# Antibody variants against bacterial acyl carrier protein 2

A lone arginine stands among aspartates and glutamates at the site that this antibody Fv covers on its target, bacterial acyl carrier protein 2. Every structure and binding outcome described here comes from computation, not from experiment.

Target sequence: MTETEILERIRSIFQENFAIDPARVTPEAHLFEELDLDSIDAVDLAIKLQEMTGRRIKPEEFKSVRTVGDVIGAVQSLLAA

Starting Fv: VH: QVQLVQSGAEVKKPGASVKVSCKASGYTFTRYFIHWVRQAPGQGLEWMGRIRPRSGSTKYAPRLQDRVTMTRDTSTSTVYMELSSLRSEDTAVYYCARDLRTPSLTFDVWGQGTTVTVSS VL: DVVMTQSPLSLPVTLGQPASISCKSSQSLLVSGGVNFLNWFQQRPGQSPRRLIYKASIRASGVPDRFSGSGSGTDFTLKISRVEAEDVGVYYCMQDLKSRYTFGQGTRLEIK

Numbering runs sequentially along each chain and follows no antibody scheme. Each candidate makes one replacement in the current lead, initially the starting Fv, and is compared with that lead.

## 1. Heavy-chain T102S

Heavy-chain T102, in CDR-H3, hydrogen-bonds to the backbone of target A19. In the case of T102S, predicted binding improves, and the candidate becomes the current lead.

The serine forms a backbone-to-backbone hydrogen bond with target A19 and rests against both A19 and I20. Heavy-chain R52 and K59 gain bonds to the target backbone, although heavy-chain R54 loses its salt bridge to target D38. Removing the methyl branch may let the loop settle closer.

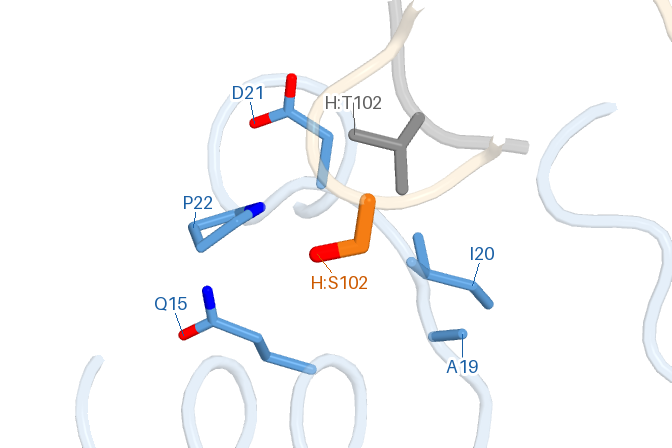
Heavy-chain T102S near target A19, I20 and D21, with the old side chain in gray, the new one in orange and target residues in blue. Dashes in these pictures mark polar contacts in a single prediction; the text goes by what most predictions agree on, which may be fewer bonds.

## 2. Light-chain S99N

Light-chain S99, in CDR-L3, bonds to the backbone of target E33 through both its own backbone and its hydroxyl, and lies against target D36. In silico, S99N should lower affinity for the target, so serine stays.

Asparagine keeps a side-chain bond to target E33 but loses the backbone pairing and the contact with D36. Its extra bulk probably holds the two backbones apart.

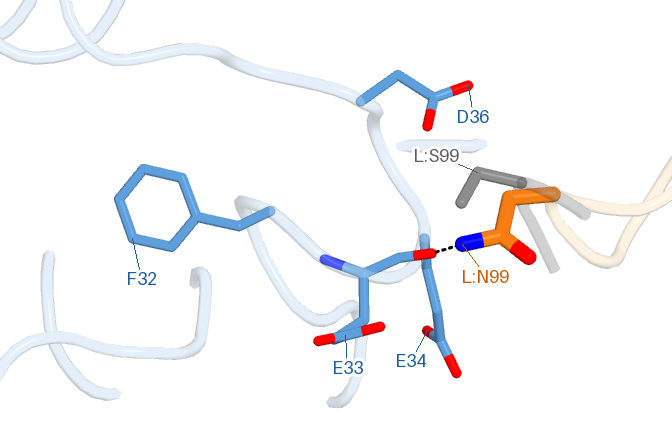
Light-chain S99N beside target F32, E33, E34 and D36.

## 3. Light-chain F37R

Light-chain F37, in CDR-L1, lays its ring against target A23 and R24. The replacement modeled here is F37R, and it appears to impair binding severely. The current lead is unchanged.

The candidate cannot be placed reliably on the target, so its contacts are unknown. Plausibly, it suffers from trading a flat, nonpolar surface for a positive charge beside target R24.

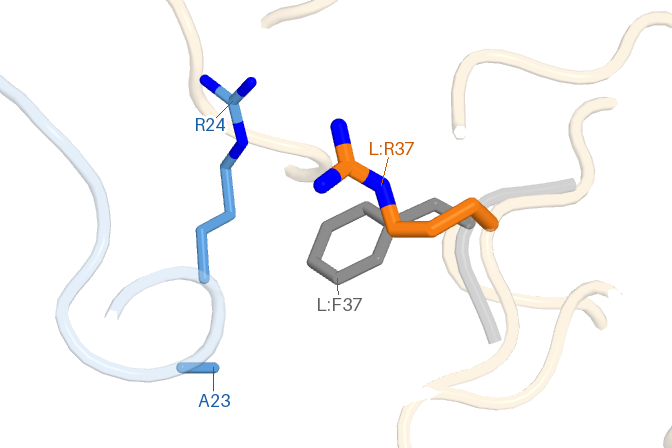
Light-chain F37R with target A23 and R24.

## 4. Heavy-chain K59H

Heavy-chain K59, in CDR-H2, forms a salt bridge with target D36 and bonds to the backbone of target F32. With K59H, predicted binding weakens sharply, and lysine is retained.

The modeled complex is too uncertain to interpret in detail. Histidine is shorter and mostly neutral, so it is unlikely to reproduce the lysine's reach or charge.

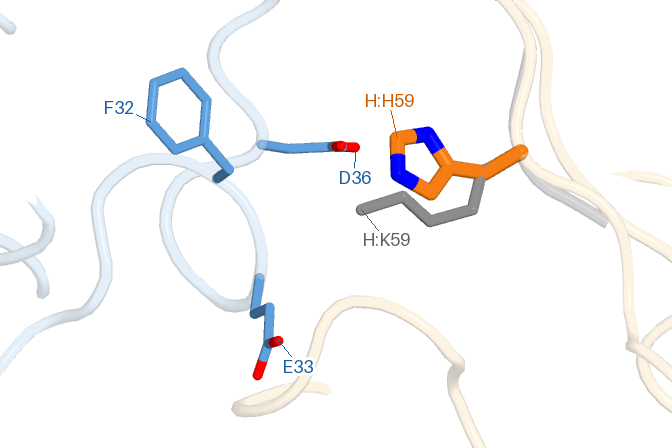
Heavy-chain K59H, laid onto the earlier design's pose, with target F32, E33 and D36.

## 5. Light-chain D96L

Light-chain D96, in CDR-L3, holds target R24 through a salt bridge and a hydrogen bond from its own backbone. Within the Fv, the D96L replacement decreases predicted affinity and is set aside.

Leucine preserves the backbone bond but cannot pair with the arginine's charge, which is the likely cost. Heavy-chain S102 also loses its packing against target A19 and I20, and new hydrogen bonds elsewhere do not appear to compensate.

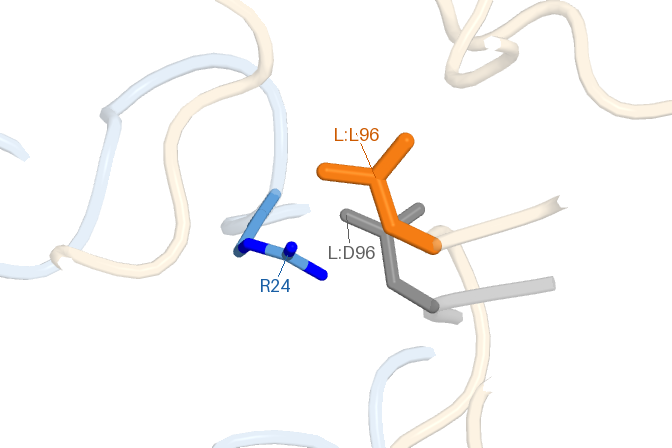
Light-chain D96L facing target R24.

## 6. Heavy-chain R52K

Heavy-chain R52, in CDR-H2, makes salt bridges with target D38 and D41 and bonds to the backbone of target F18. As for R52K, computed binding improves greatly, making this candidate the current lead.

Lysine keeps both salt bridges and bonds to the backbone of target D36 instead. Heavy-chain S57 takes over from S55 in bonding to target D38, light-chain L97 meets target E34, and heavy-chain R54 releases target D41. The compact amine may fit this acidic cluster better than a broad guanidinium group.

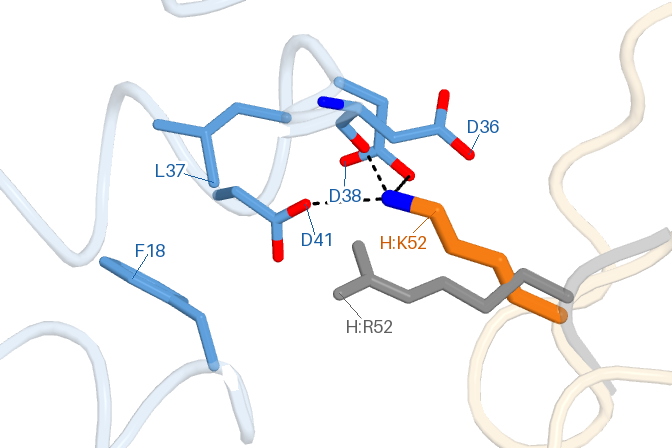
Heavy-chain R52K among target F18, D36, D38 and D41.

## 7. Heavy-chain S57R

Heavy-chain S57, in CDR-H2, now hydrogen-bonds to target D38. In silico, S57R should lower affinity substantially, and it is not carried forward.

Arginine exchanges that bond for a salt bridge and packing with target D38, while heavy-chain S104 loses its packing against target D21. These contacts do not readily explain so large a loss. A long cation may be hard to accommodate in a loop already rich in positive charge.

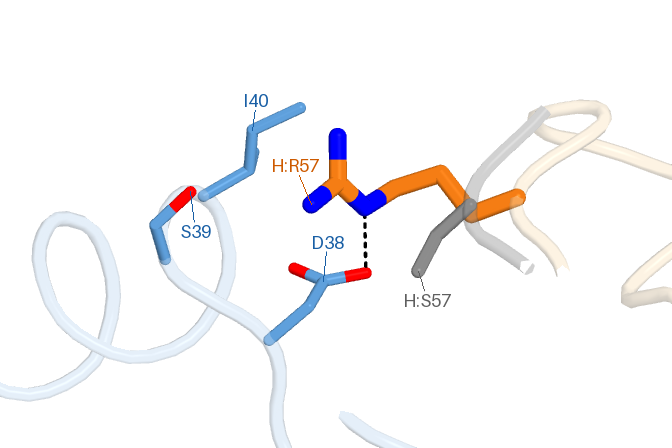
Heavy-chain S57R near target D38, S39 and I40.

## 8. Heavy-chain P103K

Heavy-chain P103, in CDR-H3, only grazes target D21. What is modeled in this case is P103K, and it appears to enhance binding. The replacement joins the current lead.

Lysine has equally little contact with target D21. Heavy-chain R101 gains packing against target R24 and a bond to the backbone of target E34, while heavy-chain S102 and S104 give up some contact. Removing proline may relax the loop, but the same R101 gains accompany S57R, so contacts alone do not explain the result.

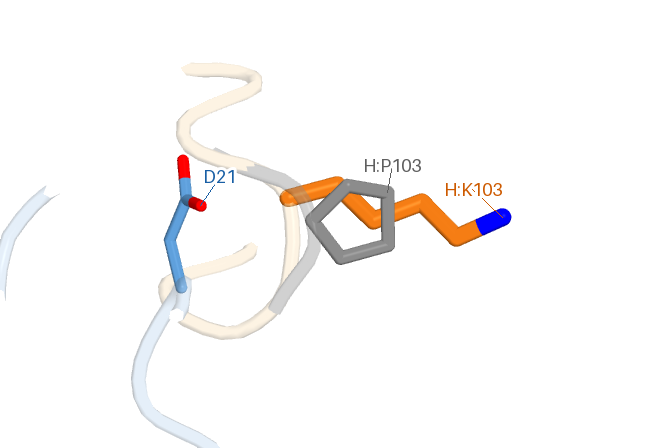
Heavy-chain P103K beside target D21.

## 9. Light-chain S99H

Light-chain S99 still engages the backbone of target E33 and sits against target D36. With S99H, modeled binding weakens, so the current lead stands.

Histidine keeps the backbone pairing and adds a hydrogen bond to target D36, but loses the side-chain bond to E33. Asparagine and histidine each preserve only part of the serine's arrangement, suggesting that a small hydroxyl side chain best fits here.

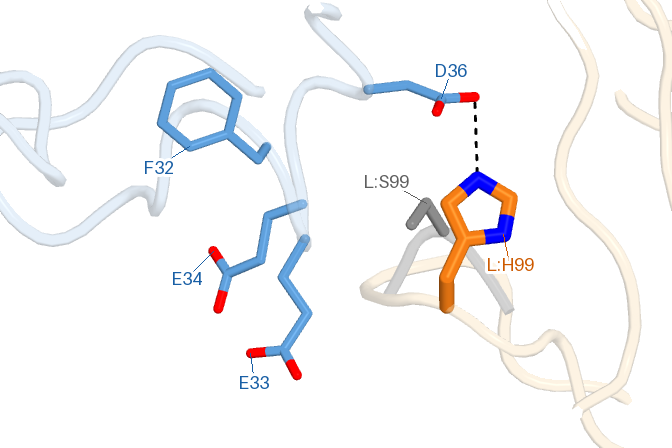
Light-chain S99H with target F32, E33, E34 and D36.

## 10. Light-chain K98N

Light-chain K98, in CDR-L3, lies along target E34 and forms a salt bridge with it. Within the Fv, K98N leaves predicted affinity about the same, and the current lead keeps lysine.

Asparagine makes only glancing contact with target E33 and E34. The lost salt bridge apparently contributes little, perhaps because water competes well for both charges.

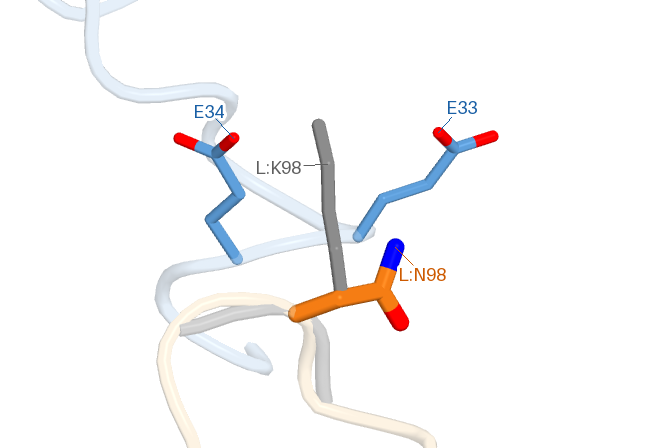
Light-chain K98N near target E33 and E34.

## 11. Heavy-chain S57T

Heavy-chain S57 hydrogen-bonds to target D38 and rests against it. In the case of S57T, computed binding is essentially unaffected, and serine remains.

Threonine reproduces both contacts. Set beside the arginine result, this suggests that the position suits a small hydroxyl-bearing residue and has room for an added methyl group.

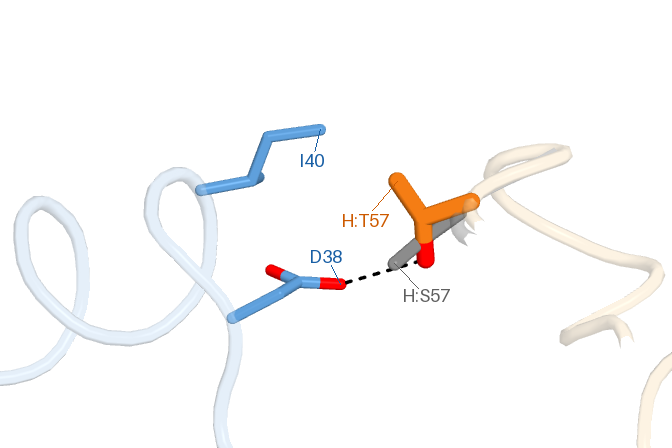
Heavy-chain S57T beside target D38 and I40.

## 12. Light-chain D96N

Light-chain D96 continues to pair with target R24. In silico, D96N should lower affinity, so aspartate is kept.

The backbone bond survives, but the salt bridge disappears, as do the bond from heavy-chain S104 to target R24 and the backbone pairing of heavy-chain R101 with target D21. Because asparagine nearly matches aspartate in shape, the missing charge is the likely cause.

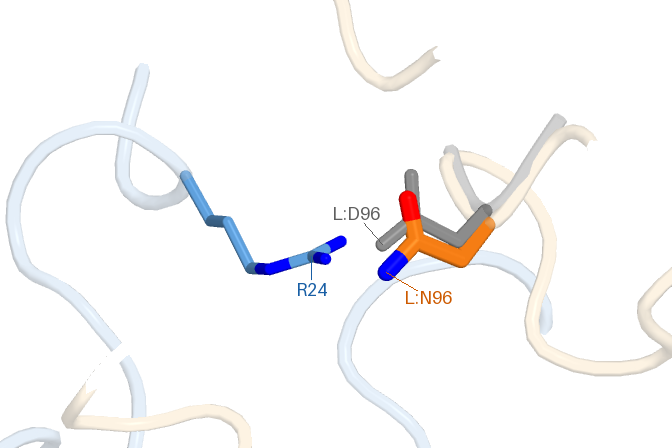
Light-chain D96N facing target R24.

## 13. Heavy-chain S104G

Heavy-chain S104, in CDR-H3, hydrogen-bonds to target D21 and R24 and fits against D21. The replacement modeled here, S104G, appears to impair binding and is not adopted.

Glycine scarcely reaches target D21, and heavy-chain R101 loses its packing against target R24. Removal of the bridging hydroxyl probably accounts for the decline, possibly along with greater loop flexibility.

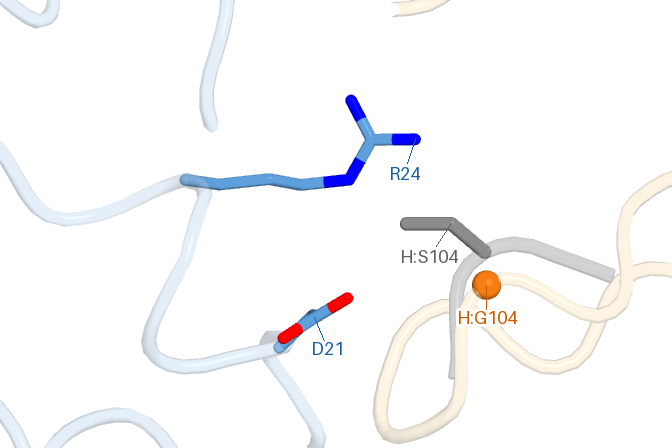
Heavy-chain S104G with target D21 and R24.

## 14. Heavy-chain R101L

Heavy-chain R101, in CDR-H3, pairs backbones with target D21 and extends its side chain to the backbone of target E34 and L35. It also lies against target R24 despite their like charges. With R101L, predicted binding weakens, and arginine stays.

Leucine retains the backbone pairing and the packing, but cannot bond to target E34 or L35. Those bonds seem to outweigh any repulsion between the arginines.

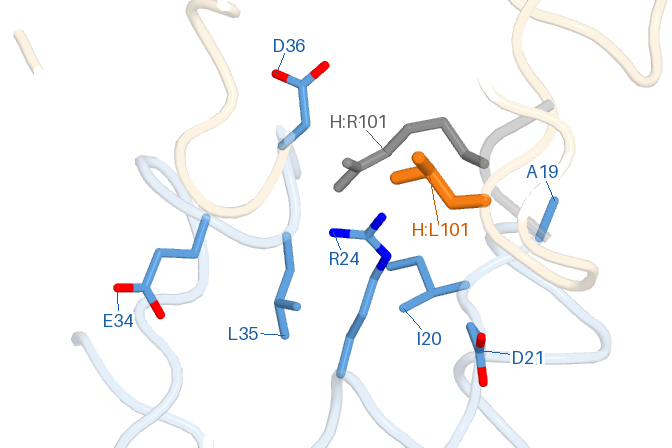
Heavy-chain R101L among target D21, R24, E34 and L35.

## 15. Heavy-chain S104Q

Heavy-chain S104 links target D21 and R24 by hydrogen bonds. Within the Fv, the S104Q replacement decreases expected affinity, leaving the current lead in place.

Although polar, glutamine makes neither bond and merely brushes target D21. Together with the glycine result, this points to a need for a polar group held close to the backbone.

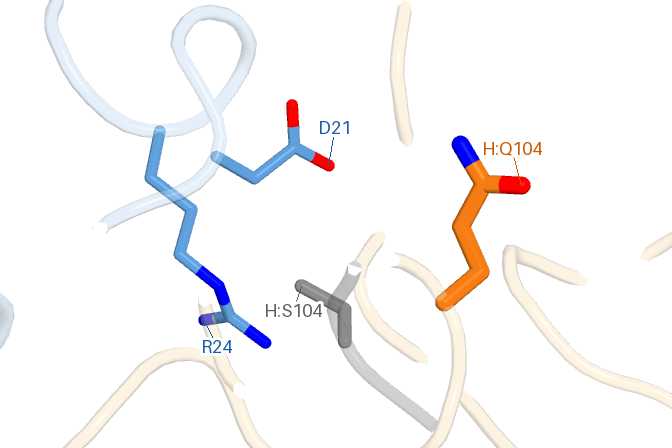
Heavy-chain S104Q near target D21 and R24.

## 16. Light-chain D96Q

Light-chain D96 offers target R24 both a carboxylate and a backbone hydrogen bond. As for D96Q, modeled binding suffers greatly, and the replacement is dropped.

Glutamine keeps the backbone bond and leans on target R24 without a salt bridge. Heavy-chain R101 loses its bonds to target D21 and L35, and heavy-chain S104 its bond to target D21. All three replacements at this position remove the charge; the wider disturbance of CDR-H3 may explain why this one costs most.

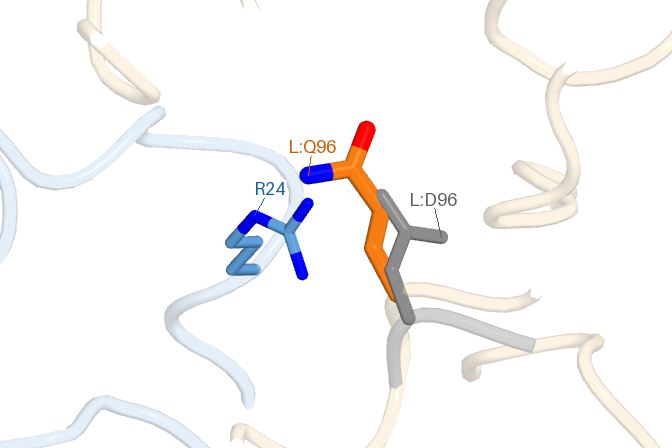
Light-chain D96Q beside target R24.

## The final design

Candidate 8, carrying heavy-chain R52K, T102S and P103K, is the best overall. It is predicted to bind far better than the starting Fv, and its interface is modeled with confidence.

Final Fv: VH: QVQLVQSGAEVKKPGASVKVSCKASGYTFTRYFIHWVRQAPGQGLEWMGRIKPRSGSTKYAPRLQDRVTMTRDTSTSTVYMELSSLRSEDTAVYYCARDLRSKSLTFDVWGQGTTVTVSS VL: DVVMTQSPLSLPVTLGQPASISCKSSQSLLVSGGVNFLNWFQQRPGQSPRRLIYKASIRASGVPDRFSGSGSGTDFTLKISRVEAEDVGVYYCMQDLKSRYTFGQGTRLEIK

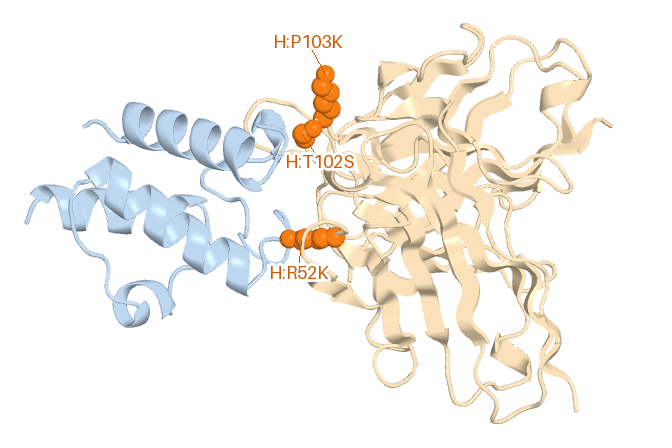
The whole final complex, with the target in pale blue, the Fv in pale orange and side chains that differ from the start as orange spheres.

## What the target favors in a binder

Around target R24, the predictions favor a carboxylate at light-chain 96, an aromatic ring at light-chain 37 and a serine at heavy-chain 104 that also reaches target D21. Against target D36, D38 and D41, they favor lysines at heavy-chain 52 and 59, with serine or threonine at heavy-chain 57. Salt bridges from heavy-chain R50 to target D36 and from light-chain K55 to target D21 are also present, but no candidate tests them.

The target's loop backbones are best served in the models by arginine at heavy-chain 101 and serines at heavy-chain 102 and light-chain 99. Lysine is preferred to proline at heavy-chain 103 despite little direct contact, whereas light-chain 98 tolerates asparagine in place of lysine.

The predictions argue against neutralizing the partner of target R24, exchanging the neighboring ring for a cation, or putting bulky residues where serines make close hydrogen bonds. Even on this acidic surface, an added salt bridge is no assurance of better predicted binding.